Researcher: The target is HVA1, a putative primary metabolism protein from Cryptococcaceae, or possibly one domain of it. The binder is an antibody Fv.

Target sequence: MSVQDKQGQNINVGDTVYTPYRGGKHEGQVADIVTTKEEAAEKGVKNPPKVLFTDQNNKDVAHNPGTLTDLDKQK

Starting design: VH: EVQLVESGGGLVRPGRSLRLSCTVSGFTVSNSSMSWVRQAPGKGLEWISFIKNIGNRDTKEYAASVKGRFTISRDDSKNIAYLQMNSLKTEDTAVYYCTRLILTGGEDTSSYGMEVWGQGTTVTVSS VL: DIQMTQSPSSLSASVGDRVTITCRTSQDIYDDLAWYQQKPGKAPKLLIFDATSLETGVPSRFSGSGSGTVFTLTISSLQPEDFAAYYCQQSDSDAYTFGQGTRLEIK

Backbone model:
């Protein structure tokens, strides 16, 4: 059910997530988390699990949870 | 089981309006992203518009050739996507396809593909 | 808009041949490229997404490669049903664009 960032922290909708990407970054608030094959088919997302967010450039992105850092869950 | 069926094409005169419908089955249009692509007779594919849904937010975009004249929308209660085409020109003559956009992603990419296509509906704009 | 140029524009090949179609982009689109097949009188069909990923149900003789500005679609052993037009398409920008297409004839 839950998905975890690269540090093992649970990712929640609304959290700010970050990953380095192509010499820059993708960072934004989680809009949705897709975990099952059925949910992915319903929402039109490939290869769950995926964390969906709109990045700092207003681009829609999907990343594997384990590639992300959840900035709201830093200890 | 996933199907997209376009309707509403026909012959119209320049300057008039037409609304295309894309009837969706096998998924809920409100939870998904949709696109329109056209193909003029004997020509290649041209993307026209999308409506993307992430969470409860819709983001719409249009090709420069149709911006200001065409509007993409959906009716969630009927599971239908629409393309409203105003101020039609002869250059808008094409087969119009609705498509389901699928969000792809991995460590190195974040993009969309058009995984499911309807059979198309023909719009002819002629005097 | 990002320009997408395919080569060749058309070609003829025999069943069993290896065929390569190239798509060049006017700017770096990373891996945000898809390939489509369109048979005469039919809607297009997604073959490849993310430059190299094969869509479910697509025969393994199809493959995609490349990143950045140069991409290829390869059919390793051409079959009679592969007679079609092929299009590349980028989704790196929100103004999606297609290549002009490549028409493949099977002798």
């Amino acid at each position: 059910m839950s998905v975890q960032d690269k540090q093992g922290q649970n990712i929640n909708v609304g959290d700010t997530v970050y990953t380095p990407y192509r010499g820059g970054k993708h960072e934004g608030q989680v809009a949705d988390i897709v975990t099952t094959k059925e949910e992915a088919a319903e929402k039109g997302v490939k290869n769950p699990p995926k964390v969906l967010f709109t990045d700092q450039n207003n681009k829609d992105v999907a990343h594997n949870p384990g590639t992300l850092t959840d900035l709201d869950k830093q200890k | 089981e996933v199907q997209l069926v376009e309707s509403g094409g026909g012959l119209v005169r320049p300057g008039r309006s037409l609304r295309l419908s894309c009837t969706v089955s096998g998924f809920t249009v409100s939870n998904s992203s949709m696109s329109w692509v056209r193909q003029a007779p004997g020509k290649g594919l041209e993307w026209i518009s999308f409506i993307k849904n992430i969470g409860n937010r819709d983001t719409k975009e249009y090709a420069a050739s149709v911006k200001g004249r065409f509007t993409i929308s959906r009716d969630d209660s009927k599971n239908i996507a629409y393309l409203q085409m105003n101020s039609l020109k002869t250059e808008d003559t094409a087969v119009y396809y609705c498509t389901r956009l699928i969000l792809t992603g991995g460590e190195d990419t974040s993009s969309y593909g058009m995984e499911v296509w309807g059979q198309g509906t023909t719009v002819t704009v002629s005097s | 808009d990002i320009q997408m140029t395919q080569s060749p524009s058309s070609l003829s090949a025999s069943v069993g041949d290896r065929v390569t179609i190239t798509c060049r982009t006017s700017q770096d689109i990373y891996d945000d490229l898809a390939w489509y097949q369109q048979k005469p009188g039919k809607a297009p069909k997604l073959l490849i997404f993310d430059a190299t990923s094969l869509e479910t149900g697509v025969p393994s003789r199809f493959s995609g490669s490349g990143s950045g500005t140069v991409f290829t679609l390869t059919i390793s052993s051409l079959q009679p049903e592969d007679f079609a037009a092929y299009y590349c398409q980028q989704s790196d920008s929100d103004a999606y664009t297609f290549g002009q297409g490549t028409r493949l004839e099977i002798k």

Where is the site?

Modeller: It spans the target's helix and loop from A41 to N47, strand residues between K50 and H63, and a loop carrying Y21 and R22. Binder residues are marked VH or VL and numbered sequentially along each chain, not by an antibody scheme; unmarked residues are the target's. Structures and binding changes alike are computed, not measured in the lab.

Researcher: What verdict would you give VL D31E, in CDR-L1?

Modeller: Neutral; predicted binding is flat. The aspartate only grazes R22, while the longer glutamate forms a salt bridge. R22 already pairs with VL D32 and VL D92, so another acid may add little. The starting design remains the running best.

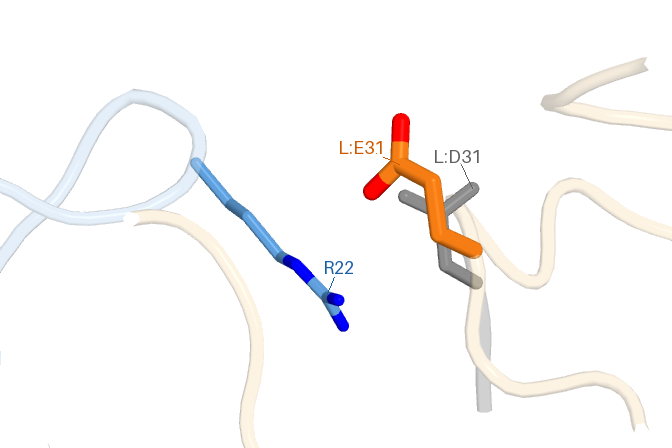
VL D31E beside target R22, with the old side chain gray, the new one orange and target residues blue. Each close-up shows one of several predicted models, with close polar atoms joined by dashes; the discussion ignores those that don't recur across predictions.

Researcher: Is the CDR-H3 mutant with VH R100Y, L101M, G105N and G106H better, worse or tied?

Modeller: Predicted worse, so it is dropped. VH R100 hydrogen-bonds to the backbone of A41 and E42; tyrosine keeps only the A41 bond. VH N105 gains contacts with K46, K50 and A62, VH M101 still just brushes G44, and VH H106 has no steady partner. Elsewhere, VH T28 loses its bonds to E42, and VH L103 its backbone bond to K46. No single substitution can be blamed.

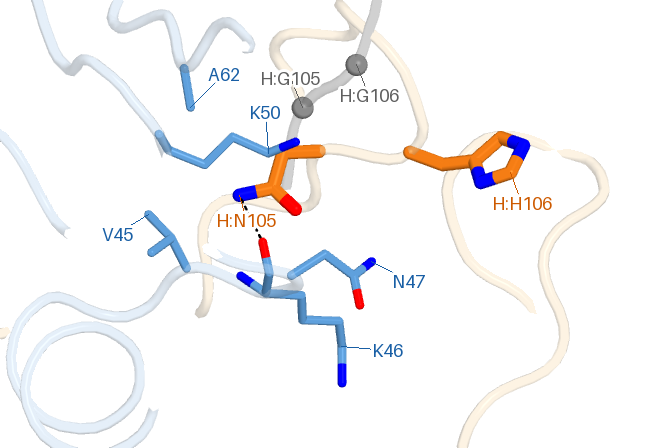
VH G105N and G106H with target V45, K46, N47, K50 and A62.

Researcher: What affinity change is expected for VH I102E, also in CDR-H3?

Modeller: A predicted decrease, and the isoleucine stays. It lies against G44, V45 and K46. Glutamate touches G44 and bonds to the V45 backbone but forms no salt bridge with K46, and two bonds to E42 disappear. Nonpolar cover of this loop seems to matter more than an added hydrogen bond.

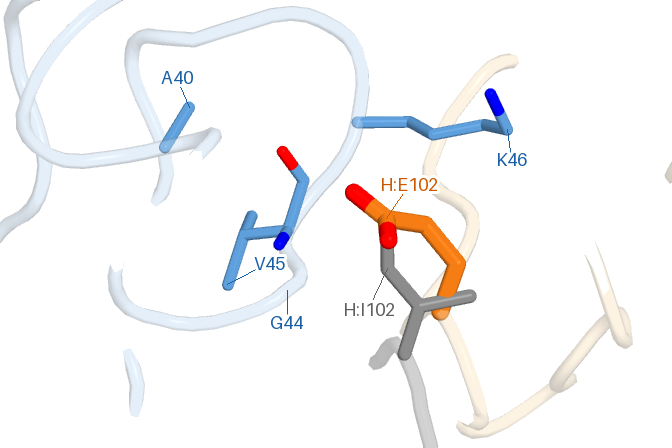
VH I102E with target A40, G44, V45 and K46.

Researcher: How would you judge VH I102Q, L103F, G106F and S110P together?

Modeller: Strongly unfavourable; predicted binding falls far, and the mutant is discarded. The model cannot place it reliably, so there are no new contacts to read. Before, VH I102 and VH L103 held the G44 to K46 loop, and VH S110 bonded to the backbone of D60 and A62. Disturbing both attachments of CDR-H3 at once may be too much.

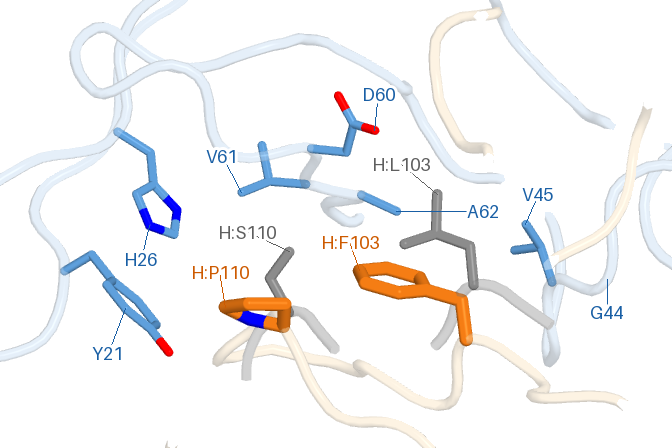
VH L103F and S110P with target Y21, H26, G44, V45 and D60 to A62.

Researcher: Better, worse or a tie for VH K52I, in CDR-H2?

Modeller: Worse, by prediction, so the lysine stays. It is only marginally in contact with D60, whereas isoleucine rests against it. Replacing a positive charge beside an acid with hydrocarbon may cost more than the closer fit returns.

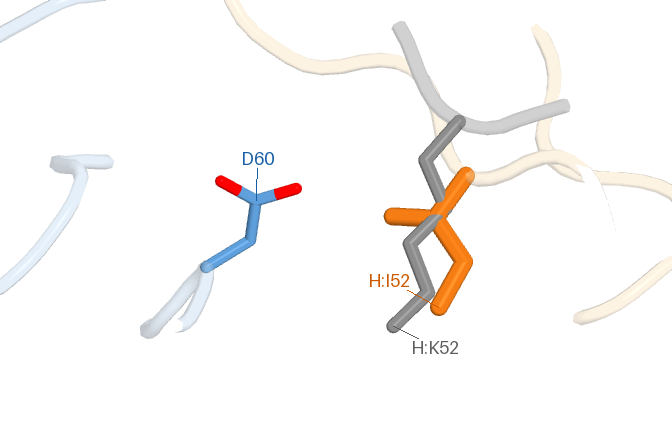
VH K52I beside target D60.

Researcher: What should VH S32Y, in CDR-H1, do to affinity?

Modeller: The model expects a decrease, and it is not kept. Serine scarcely reaches E42. Tyrosine bonds to the A41 backbone and leans on A41 and G44, but VH T28 loses both bonds to E42 and VH I54 leaves L52. The ring may shift the binder off its existing contacts.

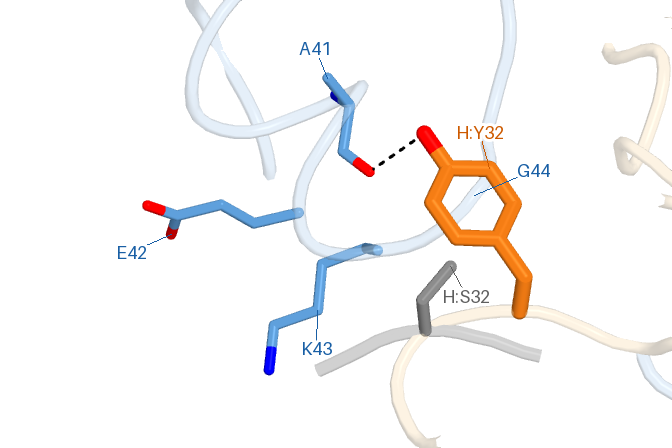
VH S32Y with target A41, E42, K43 and G44.

Researcher: And your verdict on VH S32K?

Modeller: Unfavourable; predicted binding goes down, so serine stays. Lysine makes a salt bridge and a hydrogen bond with E42, yet VH T28 again loses both of its bonds there. Two chemically different large residues cause the same loss, which suggests this position needs to be small.

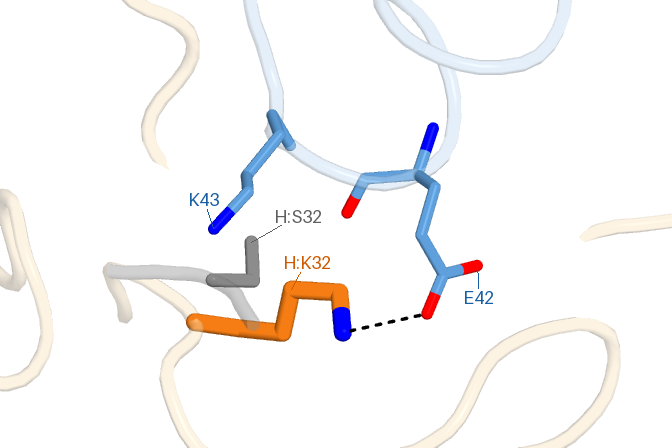
VH S32K with target E42 and K43.

Researcher: How would you tag VH S110D, in CDR-H3?

Modeller: Worse in the prediction; the starting design is still the running best. Aspartate gains a salt bridge with K59 and a hydrogen bond to Y21, but gives up serine's bonds to the D60 and A62 backbone. A likely reason is that aspartate cannot donate hydrogen bonds to backbone carbonyls.

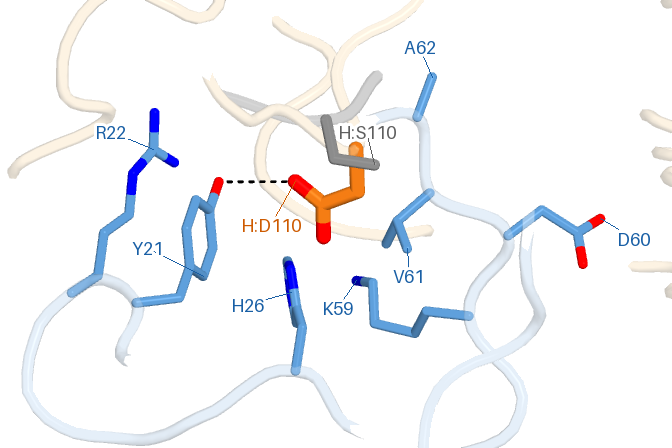
VH S110D with target Y21, R22, H26 and K59 to A62.

Researcher: What is the expected affinity change for VH I54F, T104D, G106D and S110N together?

Modeller: A predicted increase, making this the running best. In CDR-H2, VH F54 extends the isoleucine's contacts with L52 and D60 to F53 and V61, as a broad ring can on a strand surface. In CDR-H3, VH D104 keeps touching K46 and adds a hydrogen bond to N47 and a salt bridge with K50. VH D106 bonds to H63 through its backbone. VH N110, whose amide can both donate and accept, keeps an A62 backbone bond and adds bonds to Y21 and H63. The credit belongs to the set.

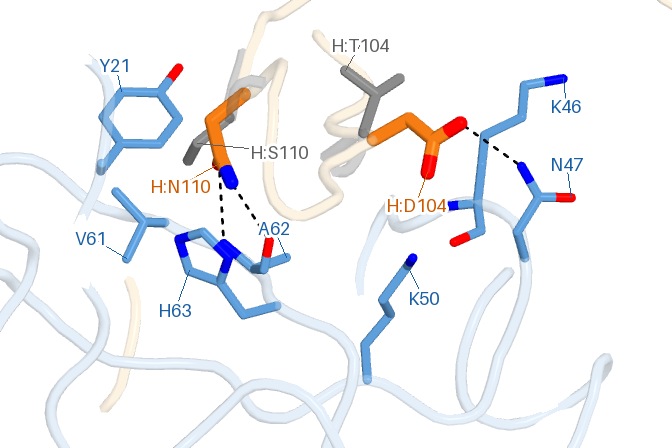
VH S110N and T104D with target Y21, K46, N47, K50 and V61 to H63.

Researcher: On that design, what is the verdict on VH N110F?

Modeller: Very unfavourable; predicted binding drops sharply, and asparagine stays. Phenylalanine sits against V61, A62 and H63, but the hydrogen bonds to Y21, A62 and H63 all go. Bonds to E42 and K46 are lost too, suggesting that the ring unsettles the wider interface.

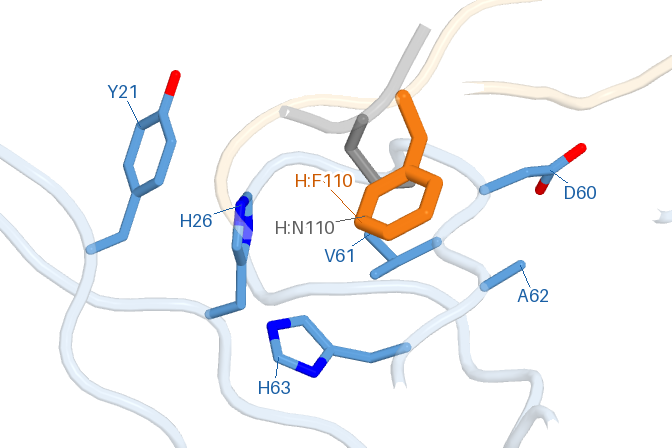
VH N110F with target Y21, H26 and D60 to H63.

Researcher: Is VL D32N, in CDR-L1, better, worse or tied?

Modeller: A predicted tie, so it is not adopted. The neutral amide gives up the salt bridge and hardly meets R22. In CDR-H3, contacts with Y21 and V61 are traded for bonds to the D60 and A62 backbone. This particular salt bridge appears dispensable.

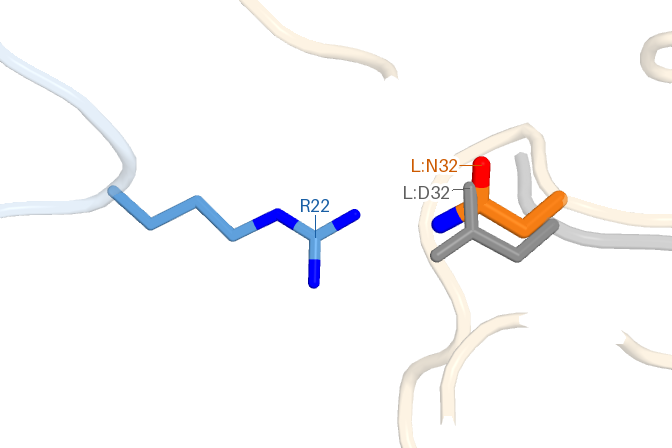
VL D32N beside target R22.

Researcher: What affinity change would you expect from VH I102L?

Modeller: A large predicted decrease, so isoleucine stays. Leucine touches G44 but no longer V45 or K46. Next door, VH L103 loses its backbone bond to K46, and VH D104 its bond to N47. Leucine is just as nonpolar, so shape is the probable cause: isoleucine branches closer to the backbone, which may suit this loop.

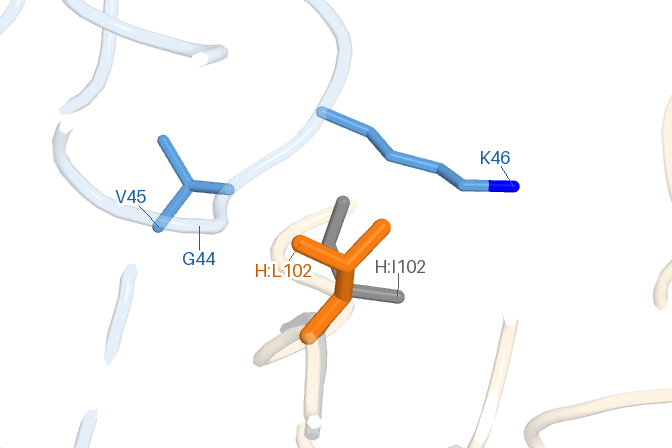
VH I102L with target G44, V45 and K46.

Researcher: What is your verdict on VH T109H, in CDR-H3?

Modeller: Favourable; predicted binding goes up, and this becomes the running best. Threonine and histidine both just skim Y21 and R22, so direct contacts do not explain it. VH N110 now touches H26 and VL D31 forms a salt bridge with R22, so the effect may be indirect.

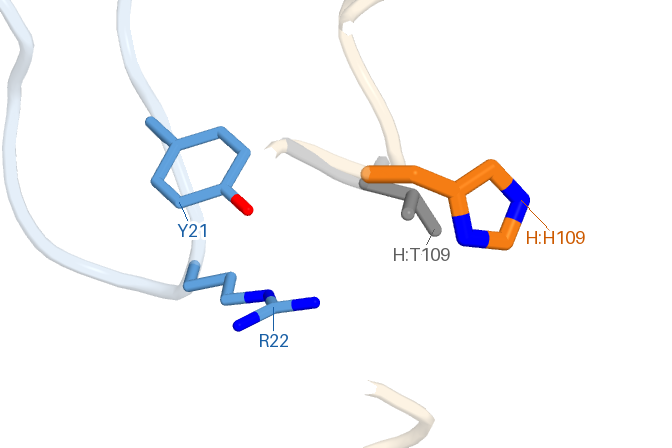
VH T109H with target Y21 and R22.

Researcher: Which tag does VL D92Y, in CDR-L3, get?

Modeller: Better, as modelled, and it is carried forward as the running best. Aspartate's salt bridge with R22 goes, and tyrosine makes only glancing contact. The contacts leave the gain unexplained, though thinning a cluster of acids with VL D31 and VL D32 might help.

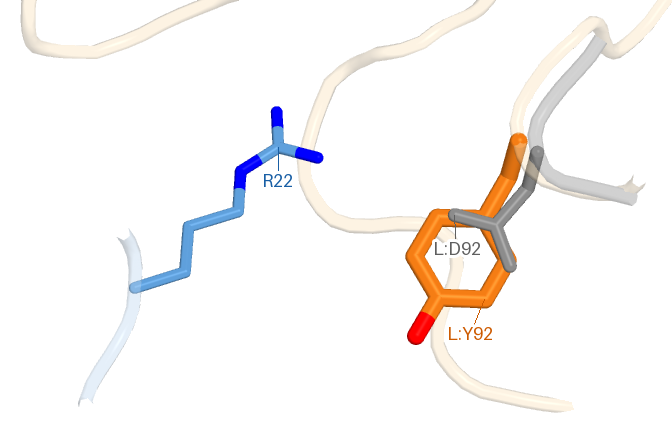
VL D92Y beside target R22.

Researcher: With those substitutions in place, what is expected of VH N110F?

Modeller: A large decrease in predicted affinity, and it is set aside again. The ring contacts K50, A62 and H63 instead of making asparagine's three hydrogen bonds, and neighbouring CDR-H3 bonds to K46, N47 and K50 are lost. The same result in two backgrounds suggests that bulk cannot replace hydrogen bonding here.

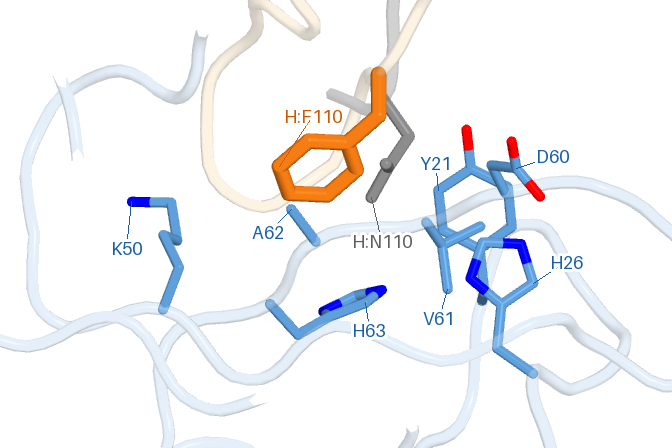
VH N110F with target Y21, H26, K50 and D60 to H63.

Researcher: How do you judge VH N31L, K52L, F54L and G105S together?

Modeller: Strongly unfavourable; predicted binding is far lower, and the running best stands. VH L31 and VH L52 lose the faint contacts their predecessors had with E42, K43 and D60. VH L54 keeps touching D60 but leaves L52 and F53. VH S105 retains the bond to K50 and adds contact with A62. Bonds to E42 and N64 also vanish. The lost ring is a plausible contributor, but is not isolated.

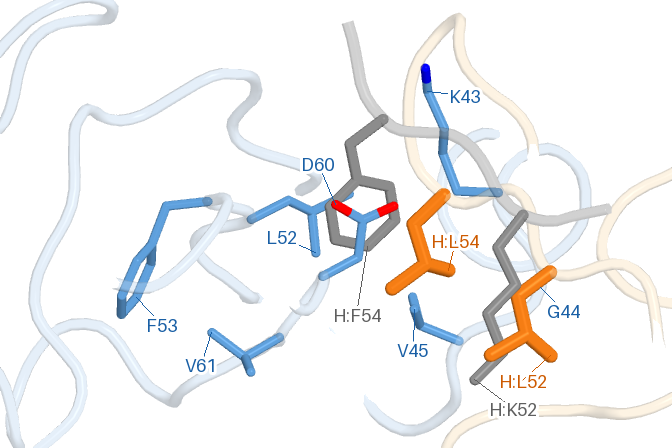
VH F54L and K52L with target K43 to V45, L52, F53, D60 and V61.

Researcher: Better, worse or tied for VH F54L and D106R with VL I29V and D94N?

Modeller: Predicted far worse, so none is kept. VH L54 again holds D60 but misses L52 and F53. VH R106 loses the backbone bond to H63, and VL N94, in CDR-L3, loses the salt bridge with K59. Neither residue at VL 29 makes steady contact. Both mutants with VH F54L fare badly, though each carries other changes.

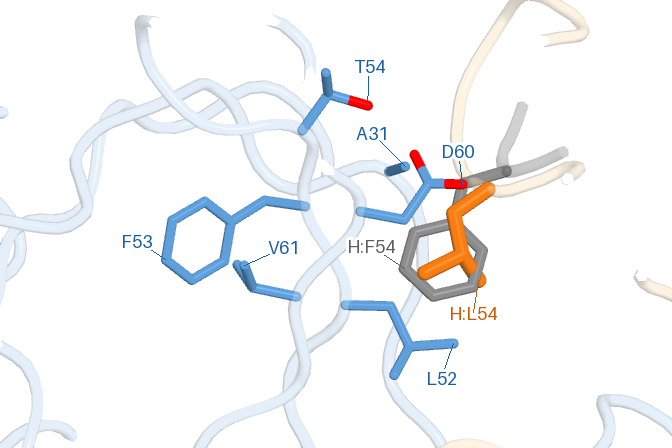
VH F54L with target A31, L52, F53, T54, D60 and V61.

Researcher: Which design is best overall?

Modeller: The one carrying VH I54F, T104D, G106D, T109H and S110N with VL D92Y. It is predicted to bind far better than the start, with a confidently modelled interface.

Final design: VH: EVQLVESGGGLVRPGRSLRLSCTVSGFTVSNSSMSWVRQAPGKGLEWISFIKNFGNRDTKEYAASVKGRFTISRDDSKNIAYLQMNSLKTEDTAVYYCTRLILDGDEDHNSYGMEVWGQGTTVTVSS VL: DIQMTQSPSSLSASVGDRVTITCRTSQDIYDDLAWYQQKPGKAPKLLIFDATSLETGVPSRFSGSGSGTVFTLTISSLQPEDFAAYYCQQSYSDAYTFGQGTRLEIK

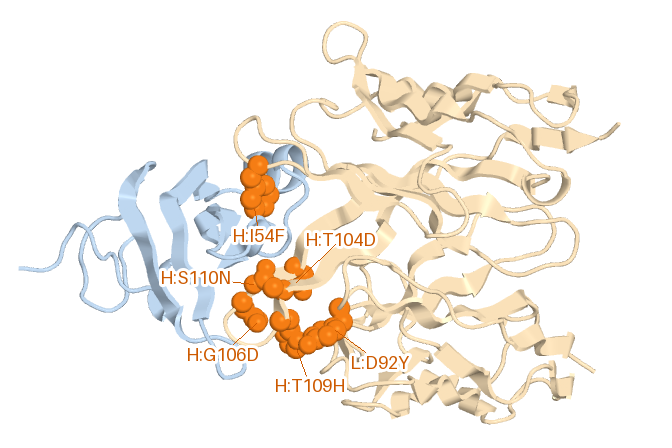
The whole final complex, with the target pale blue, the binder pale orange and side chains that differ from the start as orange spheres.

Researcher: So what does this target want from a binder?

Modeller: The predictions favour a CDR-H3 that grips both the G44 to N47 loop and the strand around A62. That means isoleucine specifically at VH 102, intact backbone bonds from VH L103, and a small, neutral hydrogen-bond donor such as asparagine at VH 110. Phenylalanine at VH 54, covering L52 and F53, and aspartates at VH 104 and 106 are favoured as part of a set. Histidine at VH 109 and tyrosine at VL 92 help for less clear reasons.

Around that core, VH T28 and VH R100 hold the helix at A41 and E42, while VH E115 and VL E55 pair with K46, and VL D94 with K59.

The predictions argue against large residues at VH 32, isoleucine in place of VH K52, leucine or glutamate at VH 102, and phenylalanine or aspartate at VH 110. They give little reason to add acids around R22, or to gain a salt bridge at the expense of hydrogen bonds already in place.